Mutating a nanobody against COX assembly mitochondrial protein

The target is COX assembly mitochondrial protein from fabids, possibly a single domain of it: MTLNGAVTRDGCGRLHQALSDCHRRIPAGPGRESTCRHLNQALAQCLVSQACPEEFEAVRTLCASGGTALKRSQCQQAQVSLAVCLSSHQEQQ

The starting nanobody, numbered sequentially rather than by an antibody scheme: QVQLQESGGGLVQAGGSLRLSCAASGSPLIPNLVGWYRQAPGKQRELVAAISSSGSTDYANSVKGRFTISRDNAANTVYLQMNSLKPEDTAVYYCNVEFSFRGVLLGQYWGQGTQVTVSS

The two are predicted to dock like this:
């Protein structure tokens, strides 16, 4: 049972189209960023959770709140692990 | 957190050269795109040069042929070699790193800036 995995197969495609449509309506610039921000965030989460689900979940849980120096260190380590995973998937094309 | 350290700015005579460095720390991550921007007093920040993770480069027309951007992924550092400097190159230069995945922006970080002053 995955939170975003099963939903994201179809959802990522629709979100991609929605973001593309938003960008078509609004010229590049700060107005586009503000107006299309929620679609960008949703698509980013969908793609990241699809490519690197374990690393994404670790960031989500370990970075959910502020806290102790240990929690911030664990959050940083999780962010590094996610970044490494995403880099390997980006290069595969 | 990712930290960016710019260095290499300073005062130089027209026709001179400077080499700016942007070193990333706090992550072994290689950014998808690194850019140098500059901002002169009273003007908007403008892109000067950019380099992708694959090594592709892009330059503002005003600096083509004079500036060269390069990267050393092992040192997690990006350089801007600035030759034939002109007084109009005087500005604060900022490093910007961008992380994107499949064309979607994940995050963007800016340095504090380094002053470049070119005297005539």
């Amino acid at each position: 049972m995955t939170l975003n995995g099963a939903v994201t197969r179809d959802g990522c495609g629709r979100l991609h189209q929605a973001l593309s449509d938003c960008h078509r309506r609004i010229p590049a610039g700060p107005g586009r960023e503000s107006t299309c921000r929620h679609l960008n965030q949703a698509l980013a989460q969908c793609l990241v959770s699809q490519a690197c689900p374990e690393e994404f979940e670790a960031v989500r849980t370990l970075c959910a709140s502020g806290g102790t120096a240990l929690k911030r260190s664990q959050c940083q380590q999780a962010q590094v692990s996610l970044a490494v995973c995403l880099s390997s998937h980006q290069e595969q094309q | 957190q990712v930290q960016l350290q710019e260095s290499g700015g300073g005062l130089v005579q027209a026709g001179g050269s400077l080499r700016l460095s942007c070193a990333a720390s706090g992550s072994p991550l290689i950014p998808n795109l690194v850019g140098w921007y500059r901002q002169a007093p009273g003007k908007q920040r403008e892109l000067v040069a950019a380099i992708s993770s694959s090594g592709s480069t892009d330059y503002a027309n005003s600096v083509k042929g004079r500036f060269t951007i390069s990267r050393d992924n092992a040192a997690n550092t990006v350089y801007l070699q600035m030759n034939s400097l002109k007084p109009e190159d005087t500005a604060v230069y900022y490093c910007n790193v961008e992380f994107s995945f499949r064309g979607v922006l994940l995050g963007q970080y800016w340095g504090q800036g380094t002053q470049v002053t070119v005297s005539s």

Every structure and outcome here comes from a computed prediction of the interface, not from measurement.

1. What is the expected outcome of S27F+L106G, in the binder's CDR1 and CDR3 loops? The starting design has no reliable placement on the target, so neither old residue has contacts we can name. Binding is likely impaired. The variant, which adds a ring to one loop and strips a side chain from the other, cannot be placed either.

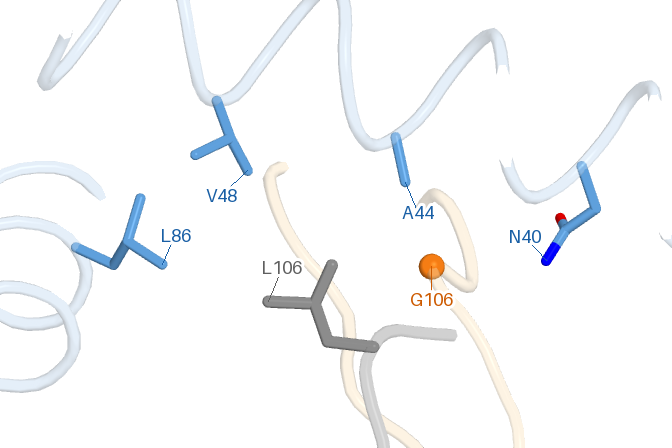
Binder mutation L106G, with the old side chain in gray, the new residue in orange and target N40, A44, V48 and L86 in blue. Only one of the repeated predictions is pictured each time, with dashes for its possible hydrogen bonds; the description keeps to bonds found in a majority of the models.

2. Can you tell me whether L29M+F101Y, again at CDR1 and CDR3 residues without known partners, improves on the start? No, it is a predicted step backward. The changes are modest, a more flexible chain and an added hydroxyl, and no dependable model emerges to explain their cost.

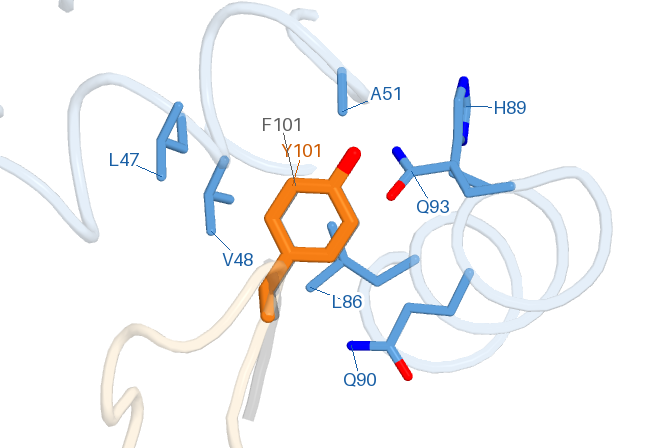
Binder mutation F101Y near target L47, A51, L86 and H89.

3. How about S100K+L106K, which puts two positive charges into the unplaced CDR3: good idea or bad? Bad, by the prediction, since binding drops. Where the lysines would sit is uncertain, so we cannot blame any particular charge repulsion.

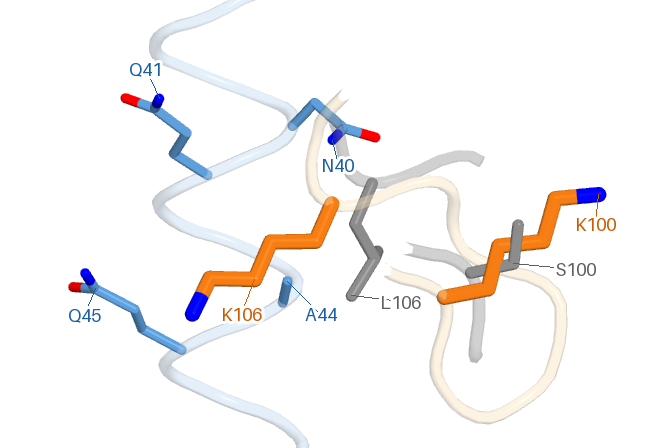
Binder mutations S100K+L106K near target N40, Q41, A44 and Q45, with the old binder laid onto the new pose.

4. Had the binder carried I30A+S100N, replacing CDR1 and CDR3 residues with no assignable contacts, would it hold on more firmly? No, about as firmly as before in the model, so we keep the start. This variant does settle on the target. Binder A30 makes no lasting contact, while N100 hydrogen-bonds to target Q90 through its backbone, something that need not require asparagine.

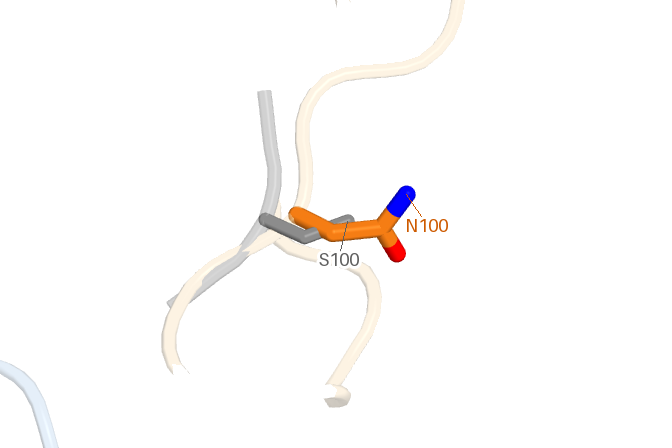
Binder mutation S100N, with no target residue close enough to draw.

5. Suppose we introduce S27I+S100N, exchanging two serines whose partners are unknown: what happens to binding? It is expected to weaken, and the binder has no clear placement. S100N has now appeared in two different outcomes, which suggests that the accompanying mutation matters.

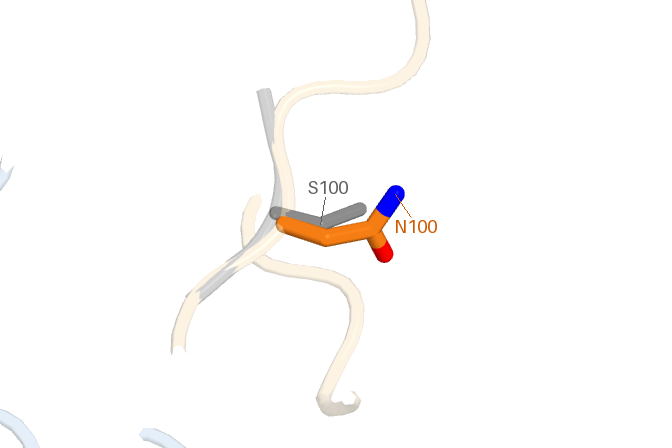
Binder mutation S100N, with no target residue in drawing range.

6. What should we expect of G26R+F101L, still with no contacts to guide us? Likely poorer binding than the start. Arginine restricts a flexible CDR1 glycine position and leucine removes a CDR3 ring, but the modelled complex is too uncertain to show whether either matters.

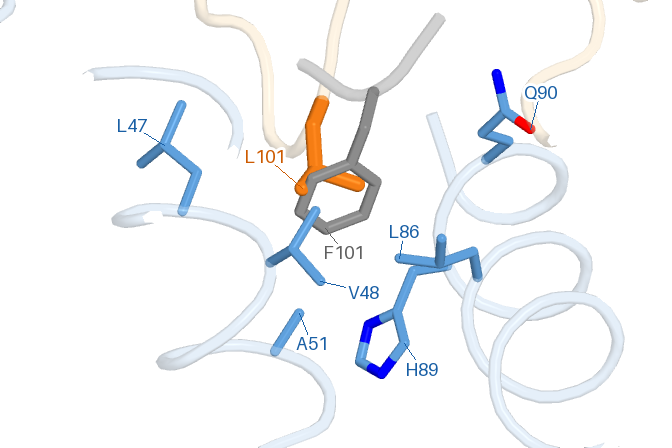
Binder mutation F101L near target L47, A51, L86 and H89.

7. Would you call R102N+L105M, at two CDR3 residues with undetermined contacts, an improvement? No, the prediction is a setback. The loop gives up a positive charge and a branched side chain, and it finds no definite position that could explain the result.

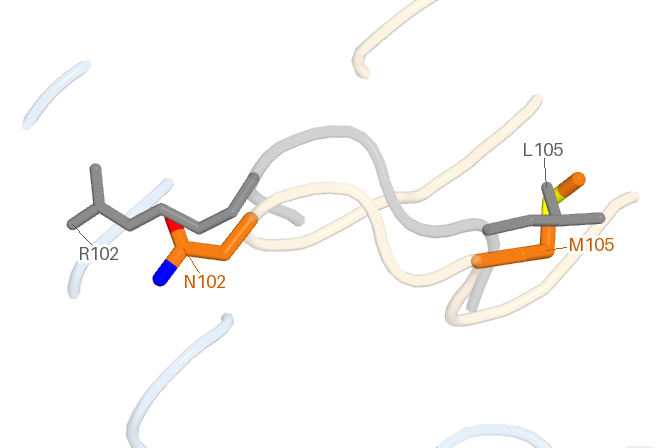
Binder mutations R102N+L105M, with the old binder laid onto the new pose and no target residue nearby.

8. Is S52K+F101Y, changing unplaced residues in CDR2 and CDR3, a good move or a bad one? A bad one, as computed binding falls, again without a trustworthy pose. Both pairs containing F101Y have lost ground, though neither tests tyrosine alone.

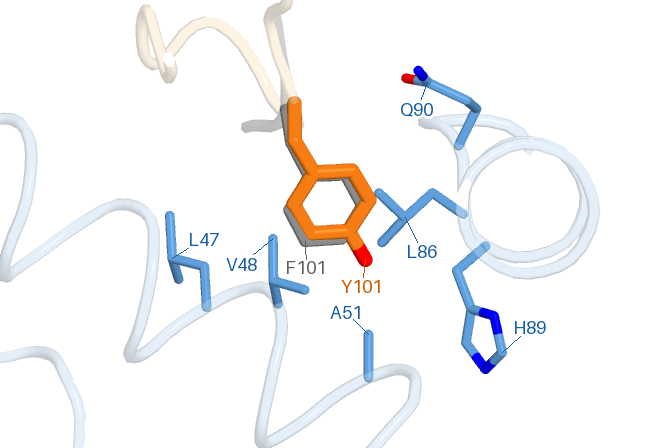
Binder mutation F101Y beside target L47, V48, H89 and Q90.

9. Had CDR1 carried G26D+N32Y, at two more positions without known contacts, would the grip be firmer? No, it is predicted to be looser. Neither the acid nor the ring can be located against the target, so the cause stays open and the start remains the best design so far.

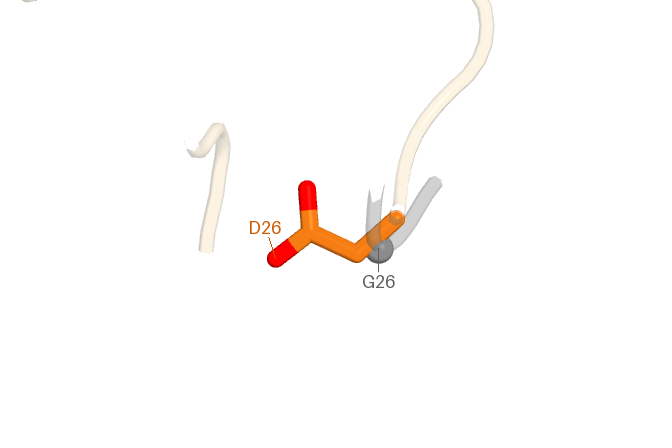
Binder mutation G26D, with the old binder laid onto the new pose and no target residue nearby.

10. Suppose we make N32Q+Q108S, in CDR1 and CDR3, where the old residues likewise have no known partners: what happens? Binding is predicted to improve, and this becomes the best design so far. The binder now has a defined position, yet its Q32 only grazes target Q90 and its S108 touches nothing consistently. Those contacts hardly explain the gain; an effect on loop shape is possible.

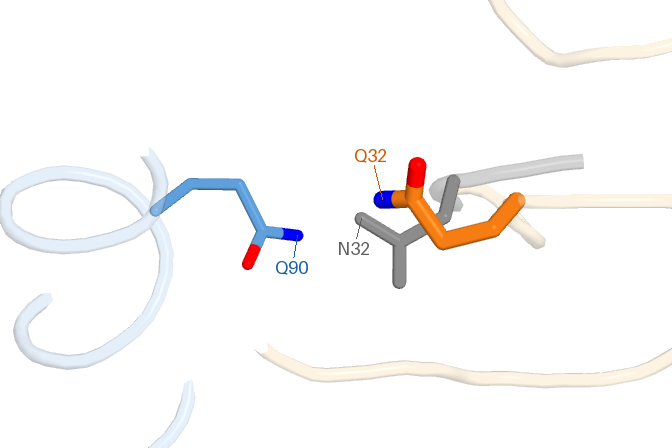
Binder mutation N32Q beside target Q90.

11. What outcome do you expect from Q32R+F101L, given that binder Q32 brushes target Q90 and binder F101 rests on target L47, V48, A51, L86, H89 and Q90? Likely comparable binding, so the pair is not kept. Binder R32 has no stable partner, and the smaller L101 retains only target L47 and H89. Binder P28 leaves target V80, and binder R102 loses its hydrogen bond to target H89. Meanwhile binder L29 moves from target A83 to L86, S87 and Q90, which may compensate by covering surface the ring has vacated.

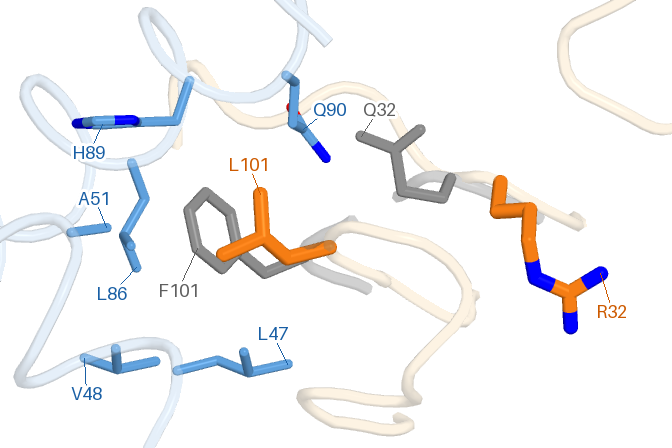
Binder mutations Q32R+F101L with target L47, L86, H89 and Q90.

12. Could you say whether L29T+V104L beats the best design so far, where binder L29 touches target A83 and binder V104 nestles against target L43, A44 and L47? No, predicted binding slips, and the defined pose is lost. Leucine may be too long for a helical surface that accommodates valine, but this step cannot separate the two mutations.

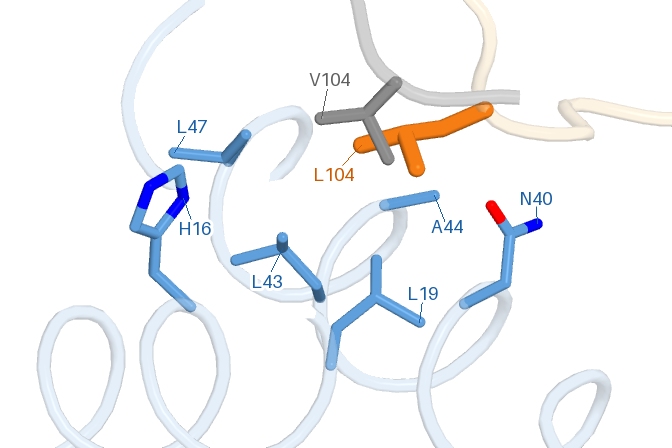
Binder mutation V104L among target H16, L43, A44 and L47.

13. Binder G26 has no regular partner, and the backbone of S100 hydrogen-bonds to target Q90, so is G26W+S100R a good idea or a bad one? Good: predicted affinity rises, and both mutations carry forward. Binder R100 keeps the backbone bond, W26 has no consistent contact in this model, and P28 comes away from target V80. The contacts leave the improvement unexplained.

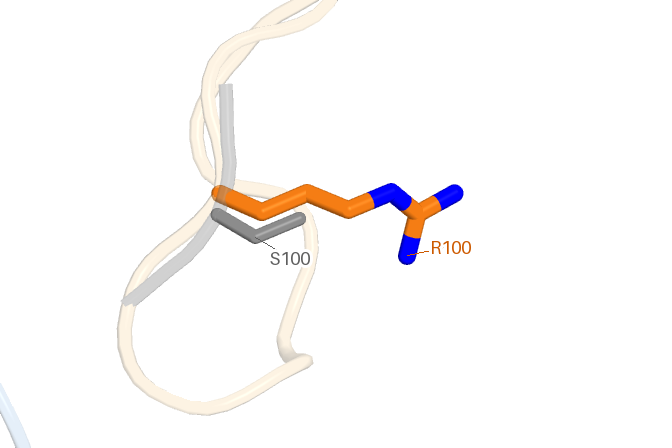
Binder mutation S100R, with no target residue close enough to draw.

14. Had we made R102E+L105F, would the binder hold more tightly? Its R102 hydrogen-bonds to the backbone of target H89 and Q92 and, through its own backbone, to target Q90, while the backbone of binder L105 bonds to target N40. No, the predicted hold is far weaker, and no reliable pose remains. Glutamate cannot donate hydrogen bonds to backbone carbonyls as arginine does, a plausible cause, although the bulkier F105 may contribute.

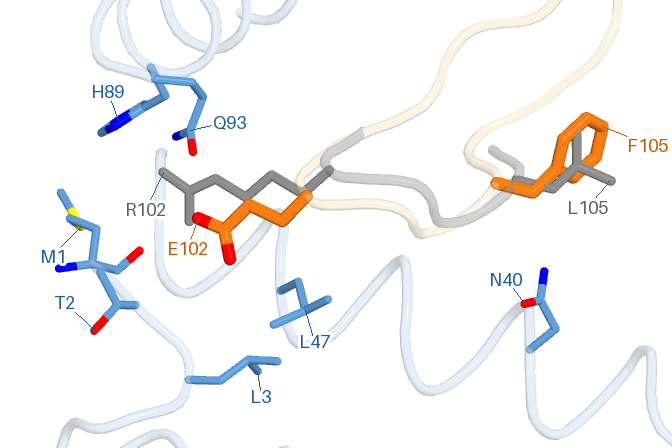
Binder mutations R102E+L105F with target residues including N40, L47, H89 and Q93.

15. Suppose CDR1 receives L29T+L33F, where L29 lies against target A83 and binder L33 has no persistent contact: what follows? Predicted binding improves greatly, giving a new best design so far. Binder T29 still meets target A83, binder F33 has no steady partner, and binder L106 gains contact with target V48. Perhaps the pair helps seat the loops, though neither mutation can take sole credit. Since threonine is tolerated here, V104L becomes the likelier culprit in step 12.

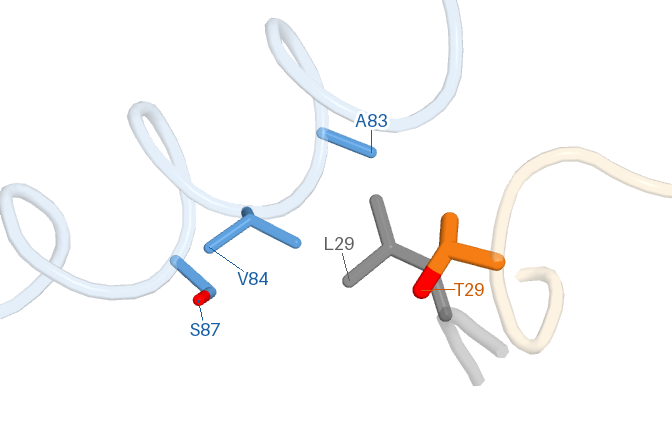
Binder mutation L29T beside target A83, V84 and S87.

16. What is the forecast for R100K+F101Q, when binder R100 now only skims target Q90 and binder F101 lies across target L47, A51, L86, H89 and Q90? Binding is likely to be severely impaired, and the binder loses its clear placement. Polar glutamine probably suits this largely hydrophobic patch poorly, whereas the leucine tolerated in step 11 is still nonpolar. A cost from the lysine cannot be excluded.

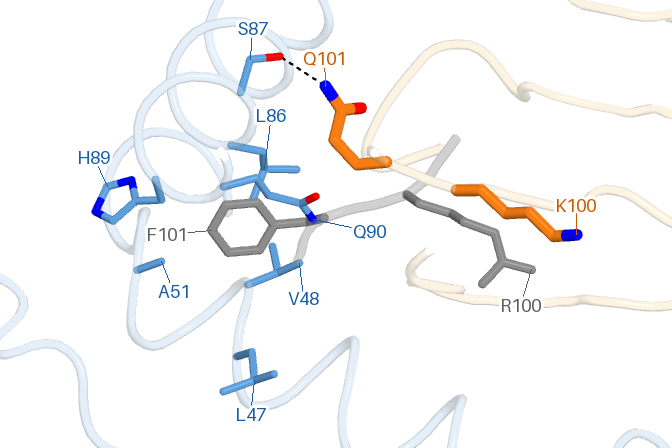
Binder mutations R100K+F101Q with target L47, A51, L86, H89 and Q90.

17. Would you judge P28W+T29V an improvement, given that binder P28 sits against target Q79 and V80, and binder T29 against target A83? No, it is a large predicted step backward. Binder W28 still reaches target V80 and binder V29 still meets target A83, but the pose shifts. Binder W26 also loses the contacts with target Q76 and Q79 that it makes in the best design so far. Compact, rigid proline may be what holds CDR1 along this helix.

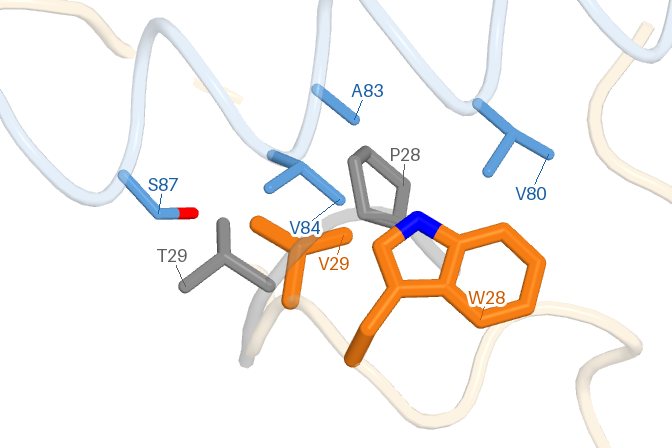
Binder mutations P28W+T29V near target V80, A83, V84 and S87, with the old binder laid onto the new pose.

18. And P28F+S108I, with binder P28 on target Q79 and V80 and binder S108 lacking a stable contact: good idea or bad? Bad, for predicted binding drops sharply. Binder F28 merely brushes target A83, and binder I108 gains no partner. Binder W26 and L106 lose target Q76 and V48, respectively. Both large rings tried at position 28 accompany heavy losses, which points to the proline, though neither comes alone.

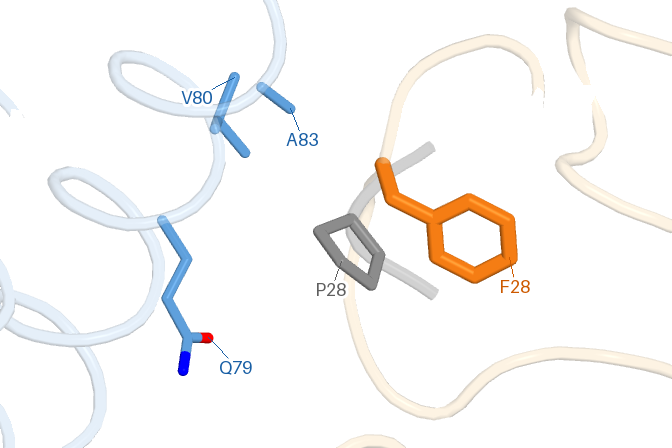
Binder mutation P28F beside target Q79, V80 and A83.

The best design overall comes from step 15, carries G26W+L29T+N32Q+L33F+S100R+Q108S, and is predicted to bind far better than the start, with a confidently modelled interface: QVQLQESGGGLVQAGGSLRLSCAASWSPTIPQFVGWYRQAPGKQRELVAAISSSGSTDYANSVKGRFTISRDNAANTVYLQMNSLKPEDTAVYYCNVEFRFRGVLLGSYWGQGTQVTVSS

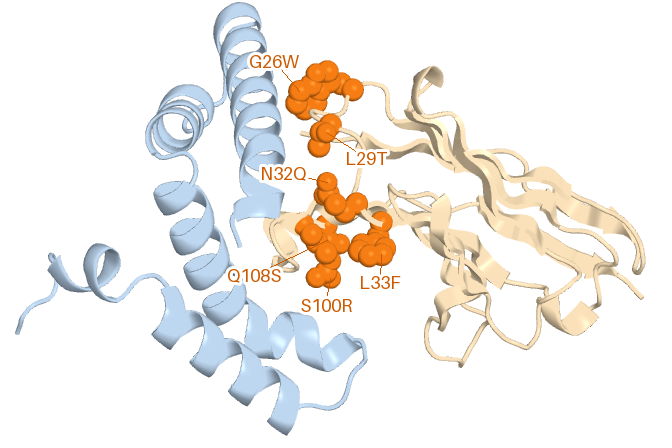
The whole final complex, with the target in pale blue, the binder in pale orange and the side chains that differ from the start as orange spheres.

So what does this target want from a binder? The predictions favor a largely hydrophobic CDR3 laid against its helices. Binder F101 covers target L47, A51, L86, H89 and Q90, binder V104 fits against target L43, A44 and L47, and binder L106 meets target A44 and V48. Position 101 seems to need a sizeable nonpolar side chain, and 104 a compact one. Hydrogen bonds flank this patch, from binder R102 to the backbone of target H89 and from the backbone of binder L105 to target N40.

In CDR1, the predictions favor a broad tryptophan at 26 against target Q76 and Q79, proline at 28 against target Q79 and V80, and a modest side chain such as threonine at 29 over target A83. They also favor keeping binder Q32, F33, R100 and S108, which arrive in improving pairs despite little direct contact.

What they disfavor, always on the evidence of paired mutations, is a large ring at binder position 28, a polar side chain at 101, an acid in place of the arginine at 102, and extra length at 104.